The starting design is a nanobody that sits against a largely helical face of a MoaB/Mog domain-containing protein from unclassified Thermoplasmatales.

Target: MDNDDSGRGIVNAIREKGHRVSGYQIVDDNVDDIKRAVMAGLESSDAVIITGGTGITSRDVTIEAVRSIADFEMTGFSHVFALISFQRIGASAIMSRSTAFIVGRKPVFCLPGSPAGSMLAVSELILDQIDHIHHELGR

Starting nanobody: DVQLQASGGGSVQAGGSLRLSCVASQNTSDFAALGWYRQVPGSQRERVALIIGELLMYAGSVEGRFTISRDNAKNSIYLQMNNLKPEDSAVYYCRAIGEQIYWGQGTQVTVSS

Co-folded model of the target and the binder:
């Protein structure tokens, strides 16, 4: 089991905002395992949040995995997250490929593995906008 | 464990000013984000002001009247509230984003007309 400090903080934040966590998994850095976990999560929930695997190393395959099943990318998420990350960590923000995708009219968020980075995205972007996102997707 | 202690609330007449303080148990530069939220009974907490690095953001309802600031040497953030209105009455909470969301204890602000 990977260290789940990022996962614990995220679960707490989701519940504090009044949402329900229907599932929690740790998966290997493997495209097929990631795809399977995302598809299963989408069957049981309205959104999926993934932490990790968004860097530039050969083991960072989360973006490739989710892109392969996505209808389209929310490139605005990537741009805004890069903006607020730059304010926090400067040029180091270029090392992350974090973004969001739409899969079957549901959002899948791909966040960095760092607890502070993933928590920033959850608290300031995802939880702030998730109801609006679902509203737009239902139009 | 992270602790935040908010203070500085009180009662003022409309048009008055208050300054809220929040002291963290660790260096405020260690957090990804810092901010102030407020809550009126029966409503969800709403964001009032936010600091991310050098970026300052405010709710539209307080822009121009409230100023958030940070003093890392004192592990503190502040909210200067000027030209207060009765609708600013609420419990104010400081919040820090690190590995989790951390909340301070609330401090009551009451603005009488």
């Amino acid at each position: 089991m990977d260290n789940d400090d990022s996962g614990r903080g995220i679960v707490n934040a989701i519940r504090e905002k009044g949402h329900r966590v229907s599932g929690y998994q740790i998966v290997d850095d493997n495209v097929d395992d990631i795809k399977r976990a995302v598809m299963a999560g989408l069957e049981s929930s309205d959104a999926v949040i993934i932490t990790g695997g968004t860097g530039i190393t050969s083991r960072d395959v989360t973006i490739e995995a989710v892109r392969s099943i996505a209808d389209f990318e929310m490139t605005g998420f990537s741009h805004v997250f890069a903006l607020i990350s730059f304010q926090r960590i400067g040029a180091s923000a270029i090392m992350s490929r974090s973004t969001a995708f739409i899969v079957g009219r549901k959002p899948v968020f791909c966040l960095p593995g760092s607890p502070a980075g993933s928590m920033l995205a959850v608290s300031e972007l995802i939880l702030d906008q998730i109801d609006h996102i679902h509203h737009e997707l239902g139009r | 464990d992270v602790q935040l202690q908010a203070s500085g609330g009180g009662s003022v007449q409309a048009g008055g000013s208050l300054r809220l303080s929040c002291v963290a148990s660790q260096n405020t530069s260690d957090f990804a984000a810092l901010g102030w939220y407020r809550q009126v009974p029966g409503s969800q907490r709403e964001r009032v002001a936010l600091i991310i690095g050098e970026l300052l953001m405010y709710a539209g309802s307080v822009e121009g009247r409230f100023t958030i600031s940070r003093d890392n040497a004192k592990n503190s953030i502040y909210l200067q509230m000027n030209n207060l209105k009765p609708e600013d009455s609420a419990v104010y909470y400081c919040r820090a984003i690190g590995e989790q969301i951390y909340w301070g204890q609330g401090t009551q602000v009451t603005v009488s007309s």

Numbering is sequential along each chain, with no antibody scheme applied. Every structure here is computed, and every gain, loss or lack of change is likewise an estimate from calculation, not a measurement.

Binder Arg47 in the framework and Arg95 in CDR3 form salt bridges with target Glu124, while Leu50 in CDR2 lies against it. Also in CDR2, Ile52 and Leu55 meet target Ile84 and Gln87, and Ala32 in CDR1 touches target Arg88 and Leu120. The rest of CDR3 runs past target Met119, Pro115, Asn12, Ala13 and Ser123, and framework Trp103 hydrogen-bonds to target Glu16.

Trial 1. What happens with methionine in place of Glu99, a CDR3 residue resting on target Pro115?

Prediction: The edit is tolerated, and the starting design remains the running best. Methionine keeps the Pro115 contact and reaches target Asp5, but this extra touch apparently adds little.

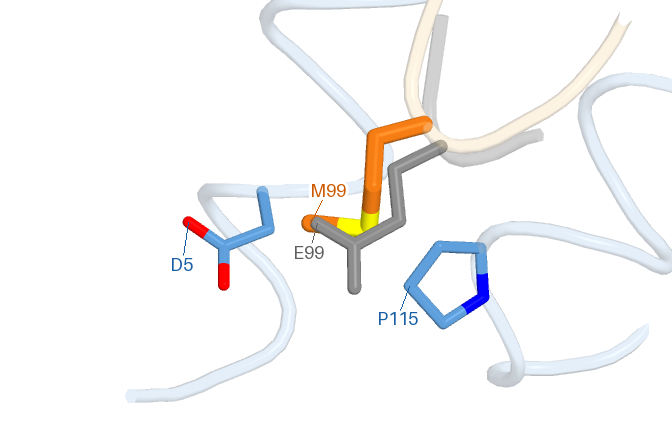
Methionine in place of Glu99 near target Asp5 and Pro115, with the old side chain gray, the new one orange and target residues blue. Each close-up shows one of several predicted models, with close polar atoms joined by dashes; some don't hold up in repeat predictions, and the text doesn't count them.

Trial 2. Binder Gln100, in CDR3, hydrogen-bonds to target Asn12. What does phenylalanine in its place do?

Prediction: Predicted affinity is about level, so the edit is not kept. The ring lies against target Arg8 and Gly9, perhaps making up in packing for the lost hydrogen bond.

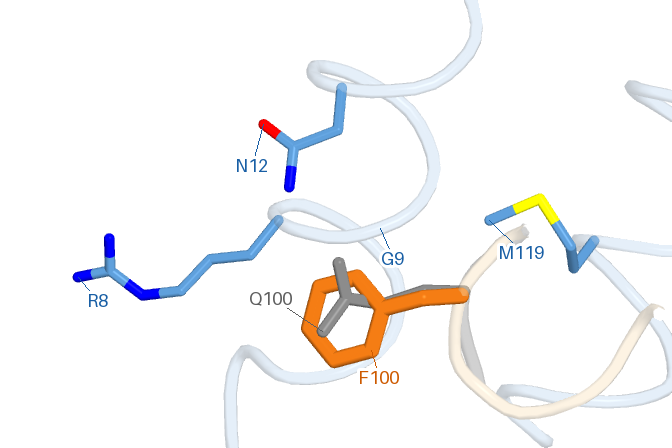
Phenylalanine in place of Gln100, with target Arg8, Gly9, Asn12 and Met119.

Trial 3. Binder Ala33 in CDR1 grazes target Leu120, and Ile52 rests on target Ile84. What about glycine in place of Ala33 and asparagine in place of Ile52?

Prediction: The pair is predicted to be severely damaging and is dropped. No reliable binding mode emerges. Asparagine may suit the nonpolar Ile84 poorly, or glycine may loosen the loop.

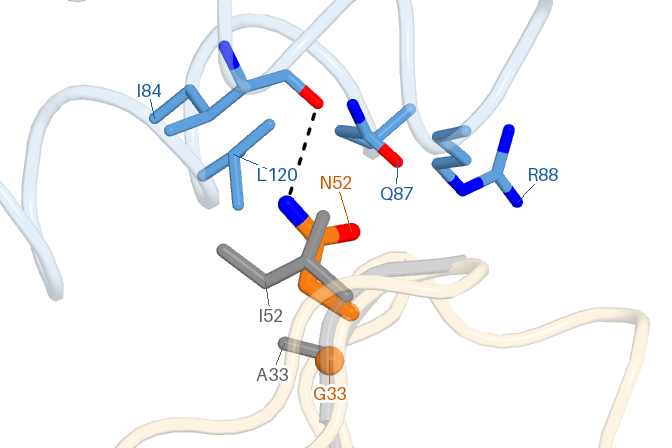
Glycine at 33 and asparagine at 52, with target Ile84, Gln87, Arg88 and Leu120.

Trial 4. In CDR3, Arg95 pairs with target Glu124 and Ile97 touches target Met119. How does tyrosine in place of each fare?

Prediction: The predicted effect is strongly negative, and the starting design stays. The model cannot place this variant with confidence. Losing the charge that complements Glu124 could be responsible, as could crowding by the rings.

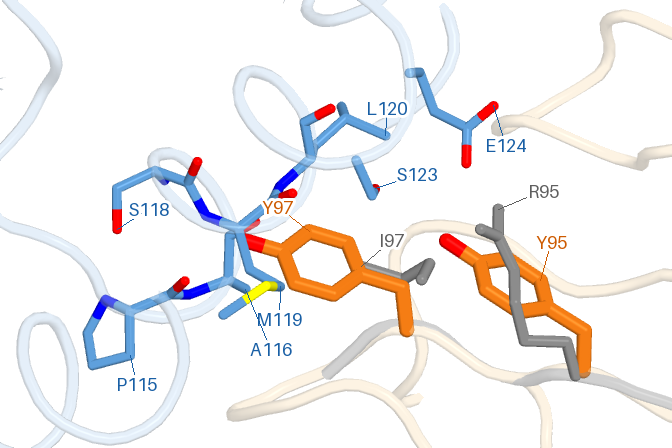
Tyrosines at 95 and 97, laid onto the earlier design's pose near target Met119, Leu120, Ser123 and Glu124.

Trial 5. What of valine in place of Ile97, the binder residue against target Met119?

Prediction: Predicted affinity increases, and this becomes the running best. Valine holds on to Met119 and also meets target Ser123. It is still branched and nonpolar but one carbon smaller, which may let CDR3 settle more snugly on the helix.

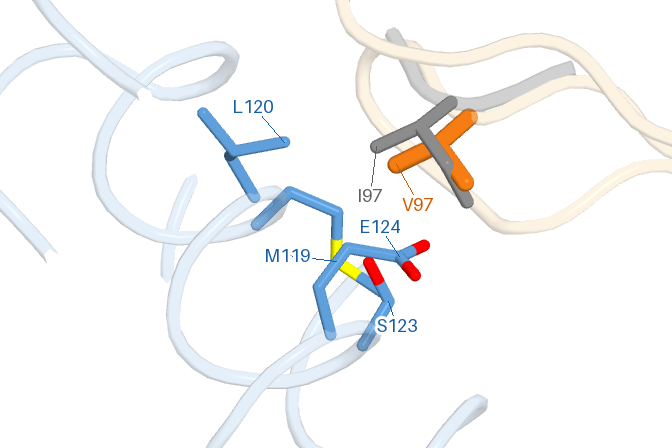
Valine in place of Ile97, with target Met119, Leu120, Ser123 and Glu124.

Trial 6. Binder Ile52 now touches target Ile84 and Leu120, while Leu55 lies on target Gln87. What follows from phenylalanine in place of both?

Prediction: This is expected to hurt badly and is set aside. The complex has no dependable pose. Both side chains remain hydrophobic, so size or shape is the likelier problem.

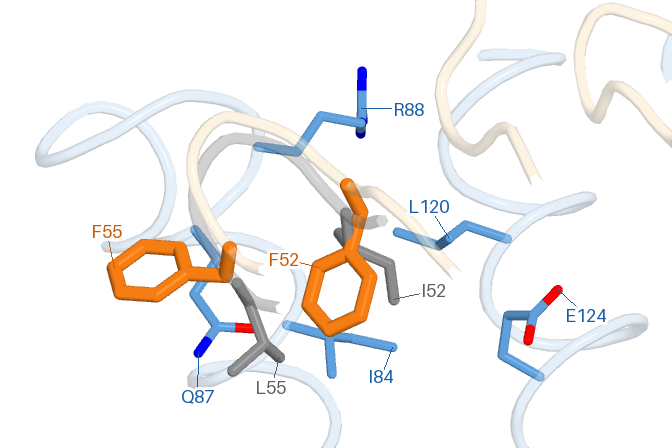
Phenylalanines at 52 and 55, with target Ile84, Gln87, Arg88 and Leu120.

Trial 7. Binder Glu99 rests on target Pro115, close to the like charge of target Asp5. Does leucine in its place matter?

Prediction: The predicted effect is neutral, and the running best stands. Leucine touches just Pro115. As with methionine earlier, removing the charge changes little, suggesting that any repulsion is mild.

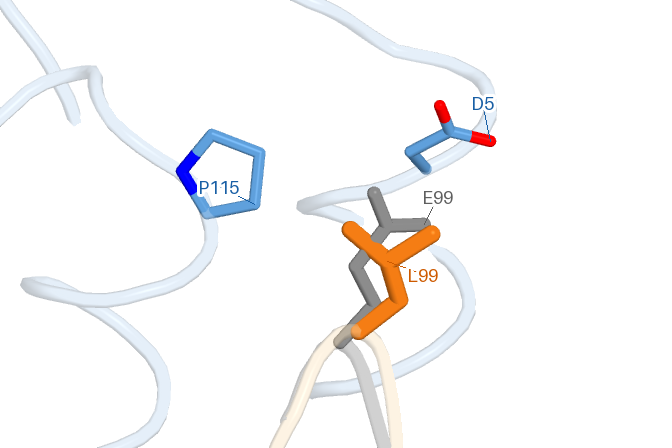
Leucine in place of Glu99, with target Asp5 and Pro115.

Trial 8. Binder Ile52 sits on target Ile84 and Leu120, and Arg95 bridges to target Glu124. What if we put leucine in place of Ile52 and asparagine in place of Arg95?

Prediction: Predicted affinity decreases sharply, so neither is kept. The binder's placement becomes uncertain. Asparagine is short and uncharged and cannot form the salt bridge, though leucine's different branching may also matter.

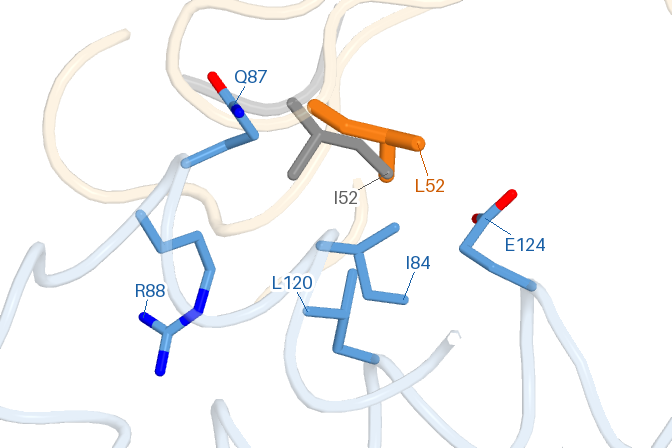
Leucine in place of Ile52, laid onto the earlier design's pose near target Ile84, Arg88 and Leu120.

Trial 9. Binder Ala32 touches target Leu120, and Glu99 still lies on target Pro115 near Asp5. How about valine in place of Ala32 and methionine in place of Glu99?

Prediction: The pair is predicted to be advantageous and joins Val97 in the running best. Val32 spans target Arg88, Ala116 and Leu120, and Met99 meets Asp5 and Pro115. Binder Ala33 also gains contact with target Glu124, and Ile52 with Arg88. Valine plausibly fills space that alanine leaves open. Methionine alone was neutral in an earlier design, but valine is never tried alone, so the credit stays with the pair.

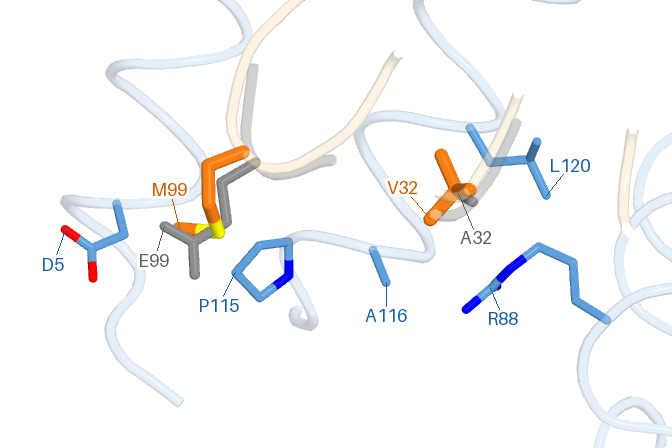
Valine at 32 and methionine at 99, with target Asp5, Arg88, Pro115, Ala116 and Leu120.

Trial 10. Binder Val32 covers target Arg88, Ala116 and Leu120, while Gly98 in CDR3 only brushes target Met119. What does threonine in place of each bring?

Prediction: The variant is inferior by the score and is dropped. Thr32 retains only Arg88, and Thr98 still hardly reaches Met119. Binder Ile52 loses target Arg88 and Leu120, and Val97 loses Met119. Target Gln87 gains packing from Ile52 and a backbone hydrogen bond involving binder Glu54, which apparently do not compensate for the lost nonpolar contact.

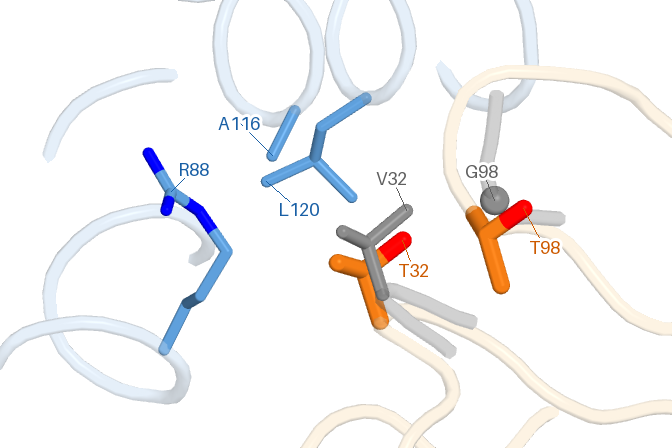
Threonines at 32 and 98, with target Arg88, Ala116 and Leu120.

Trial 11. Binder Ile52 nestles among target Ile84, Arg88 and Leu120, and its neighbor Gly53 skims target Gln87 and Arg88. What about threonine in place of Ile52 and lysine in place of Gly53?

Prediction: The edits are expected to hurt greatly and are discarded. No convincing pose is found. Threonine offers less nonpolar surface, and lysine could bring bulk and a like charge toward Arg88.

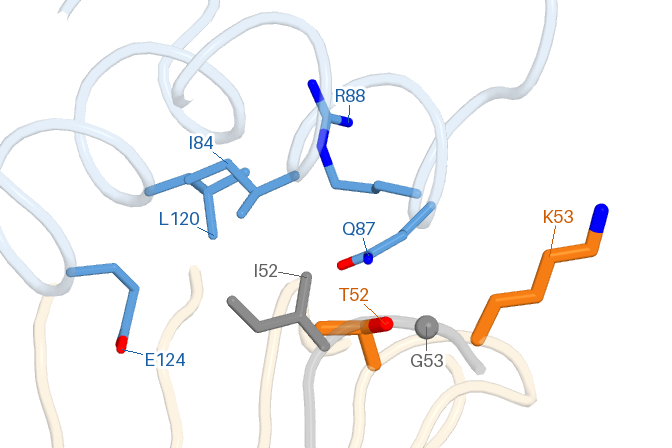
Threonine at 52 and lysine at 53, with target Ile84, Gln87, Arg88 and Leu120.

Trial 12. With Ile52 on that same target patch and Leu55 on target Gln87, how do tyrosine in place of Ile52 and glutamine in place of Leu55 fare?

Prediction: A large decrease in predicted affinity leaves the running best unchanged. The model settles on no trustworthy arrangement. Tyrosine may be too big for the patch, though glutamine's part cannot be separated.

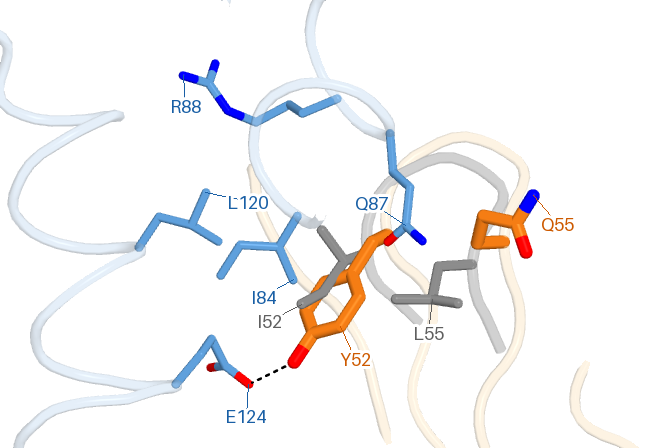
Tyrosine at 52 and glutamine at 55, with target Ile84, Gln87, Arg88 and Leu120.

Trial 13. Binder Ala33 lies against target Glu124, and Ile52 against target Ile84, Arg88 and Leu120. What happens with leucine in place of Ala33 and valine in place of Ile52?

Prediction: The combination is predicted to be very damaging and is not adopted. Again the pose is unreliable. Leucine may crowd the charged Glu124, or valine may underfill the space isoleucine occupies.

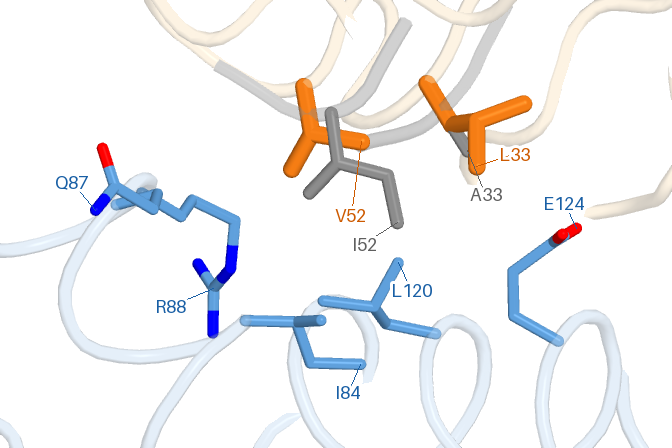
Leucine at 33 and valine at 52, with target Ile84, Arg88, Leu120 and Glu124.

Trial 14. Binder Arg95 bridges to target Glu124 and hydrogen-bonds to the backbone of target Ser123, while Ile52 holds its usual patch. What of lysine in place of Arg95 and threonine in place of Ile52?

Prediction: This variant is far inferior by the score and is dropped. Lysine keeps the salt bridge and hydrogen-bonds to Ser123, but threonine only skims target Ile84, Gln87, Arg88 and Leu120. Binder Tyr37 gains a hydrogen bond to Glu124 and Arg47 to its backbone, while Gln100 loses its bond to target Asn12. Polar contacts seem unable to replace the packing at 52, although lysine may share the blame.

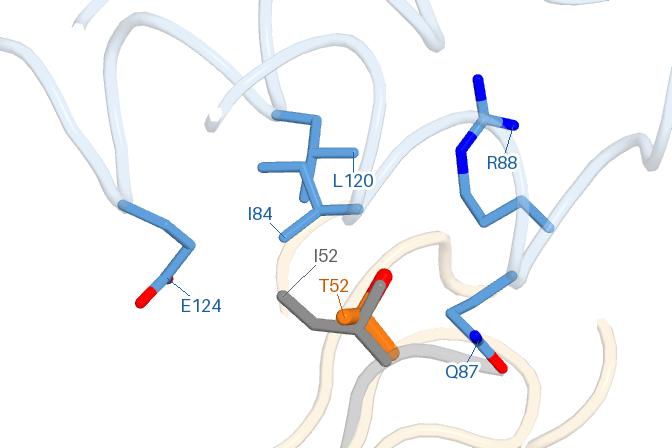
Threonine in place of Ile52, with target Ile84, Gln87, Arg88 and Leu120.

Trial 15. Binder Ala33 touches target Glu124, and Gln100 hydrogen-bonds to target Asn12. What do threonine in place of Ala33 and phenylalanine in place of Gln100 do?

Prediction: The predicted effect is positive, and both enter the running best. Thr33 keeps its contact with Glu124 and adds a hydrogen bond, a natural role for a hydroxyl beside a carboxylate. Phe100 lies over target Gly9 and Asn12. Phenylalanine alone was neutral earlier, which hints at threonine, but the surrounding design has changed since.

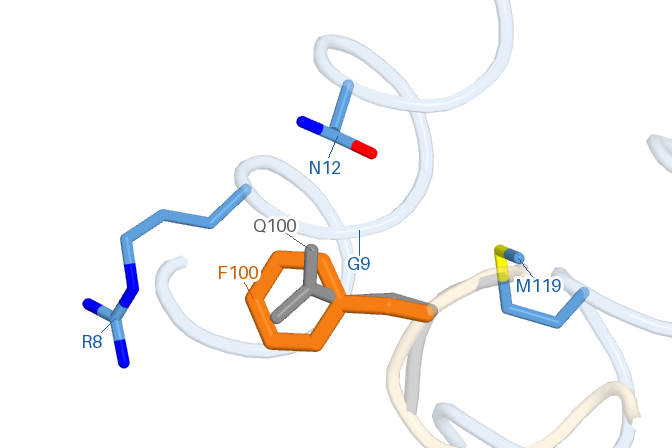
Phenylalanine in place of Gln100, with target Arg8, Gly9, Asn12 and Met119.

Trial 16. In CDR2, Leu50 rests on target Glu124 and Leu55 on target Gln87. What about asparagine in place of Leu50 and lysine in place of Leu55?

Prediction: Predicted affinity decreases, so both leucines stay. Asn50 hydrogen-bonds to Glu124, and Lys55 still lies on Gln87. These contacts do not explain the decline, though lost hydrophobic surface might.

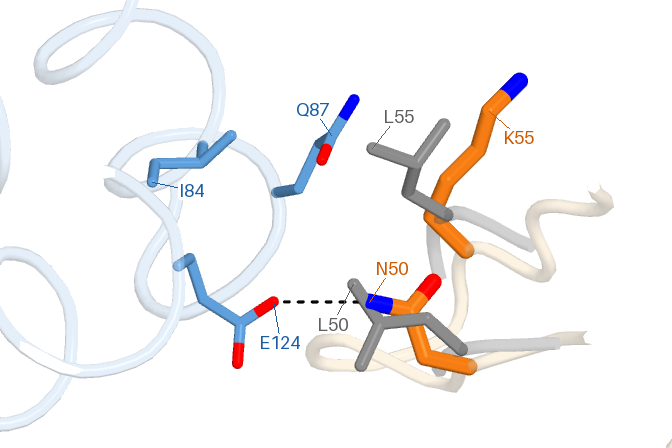
Asparagine at 50 and lysine at 55, with target Ile84, Gln87 and Glu124.

Trial 17. Binder Gly53 makes only glancing contact with target Gln87 and Arg88. What does leucine in its place do?

Prediction: This edit alone is predicted to be highly damaging and is rejected. No confident placement remains. There may be no room for a large side chain, or CDR2 may need a backbone shape that glycine allows. Either would also fit the earlier variant with lysine here.

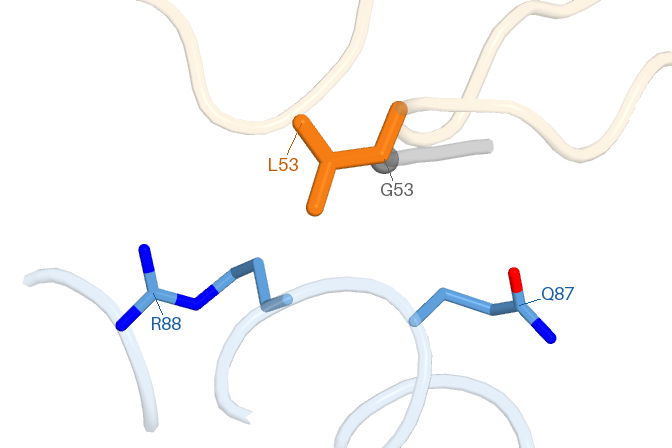
Leucine in place of Gly53, with target Gln87 and Arg88.

Trial 18. Binder Thr33 touches and hydrogen-bonds to target Glu124, and Phe100 covers target Gly9 and Asn12. How do asparagine in place of Thr33 and proline in place of Phe100 fare?

Prediction: The predicted effect is strongly negative, and the running best holds. Asn33 preserves both interactions with Glu124, but Pro100 scarcely reaches Asn12. Binder Met99 shifts from target Asp5 to Met119, and Val32 gains a backbone hydrogen bond with target Arg88. Proline may remove packing and distort CDR3, though it is not tested alone.

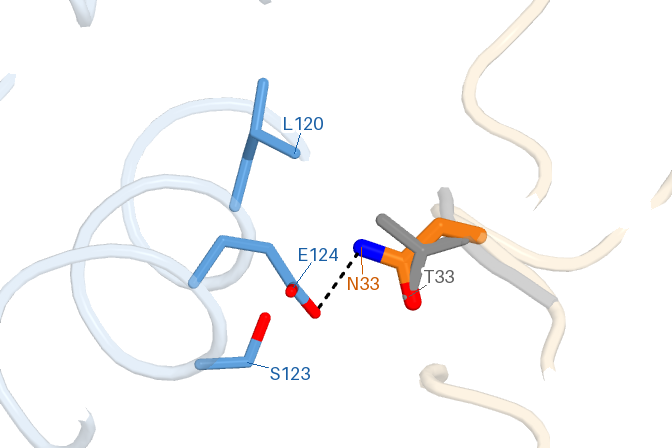
Asparagine in place of Thr33, with target Leu120, Ser123 and Glu124.

The overall best is the design from trial 15, carrying Val32, Thr33, Val97, Met99 and Phe100. It is predicted to be far superior to the start, with moderate confidence in its modelled interface.

Final nanobody: DVQLQASGGGSVQAGGSLRLSCVASQNTSDFVTLGWYRQVPGSQRERVALIIGELLMYAGSVEGRFTISRDNAKNSIYLQMNNLKPEDSAVYYCRAVGMFIYWGQGTQVTVSS

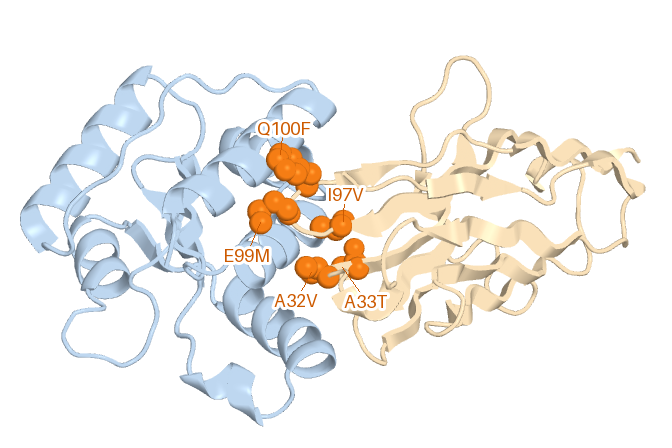
The whole final complex, with the target pale blue, the binder pale orange and side chains that differ from the start as orange spheres.

What, then, does this target want? The predictions favor positive charge and hydrogen bonding around target Glu124, supplied by binder Arg95, Thr33 and Arg47, which in the final design also pairs with target Asp128. They favor compact, branched nonpolar side chains nearby: Val32 and Ile52 on the target patch of Ile84, Arg88, Ala116 and Leu120, and Val97 against target Met119 and Ser123. The favored design keeps leucines at 50 and 55, along with the untested Ile101 and Trp103. Position 99 accepts glutamate, methionine or leucine, and position 100 glutamine or phenylalanine.

The predictions argue against a bulky side chain in place of Gly53 and, less directly, against proline at 100 or trading nonpolar packing for extra hydrogen bonds. Every variant replacing Ile52 or Arg95 fares far worse, and although each carries a second edit, the predictions favor leaving both in place.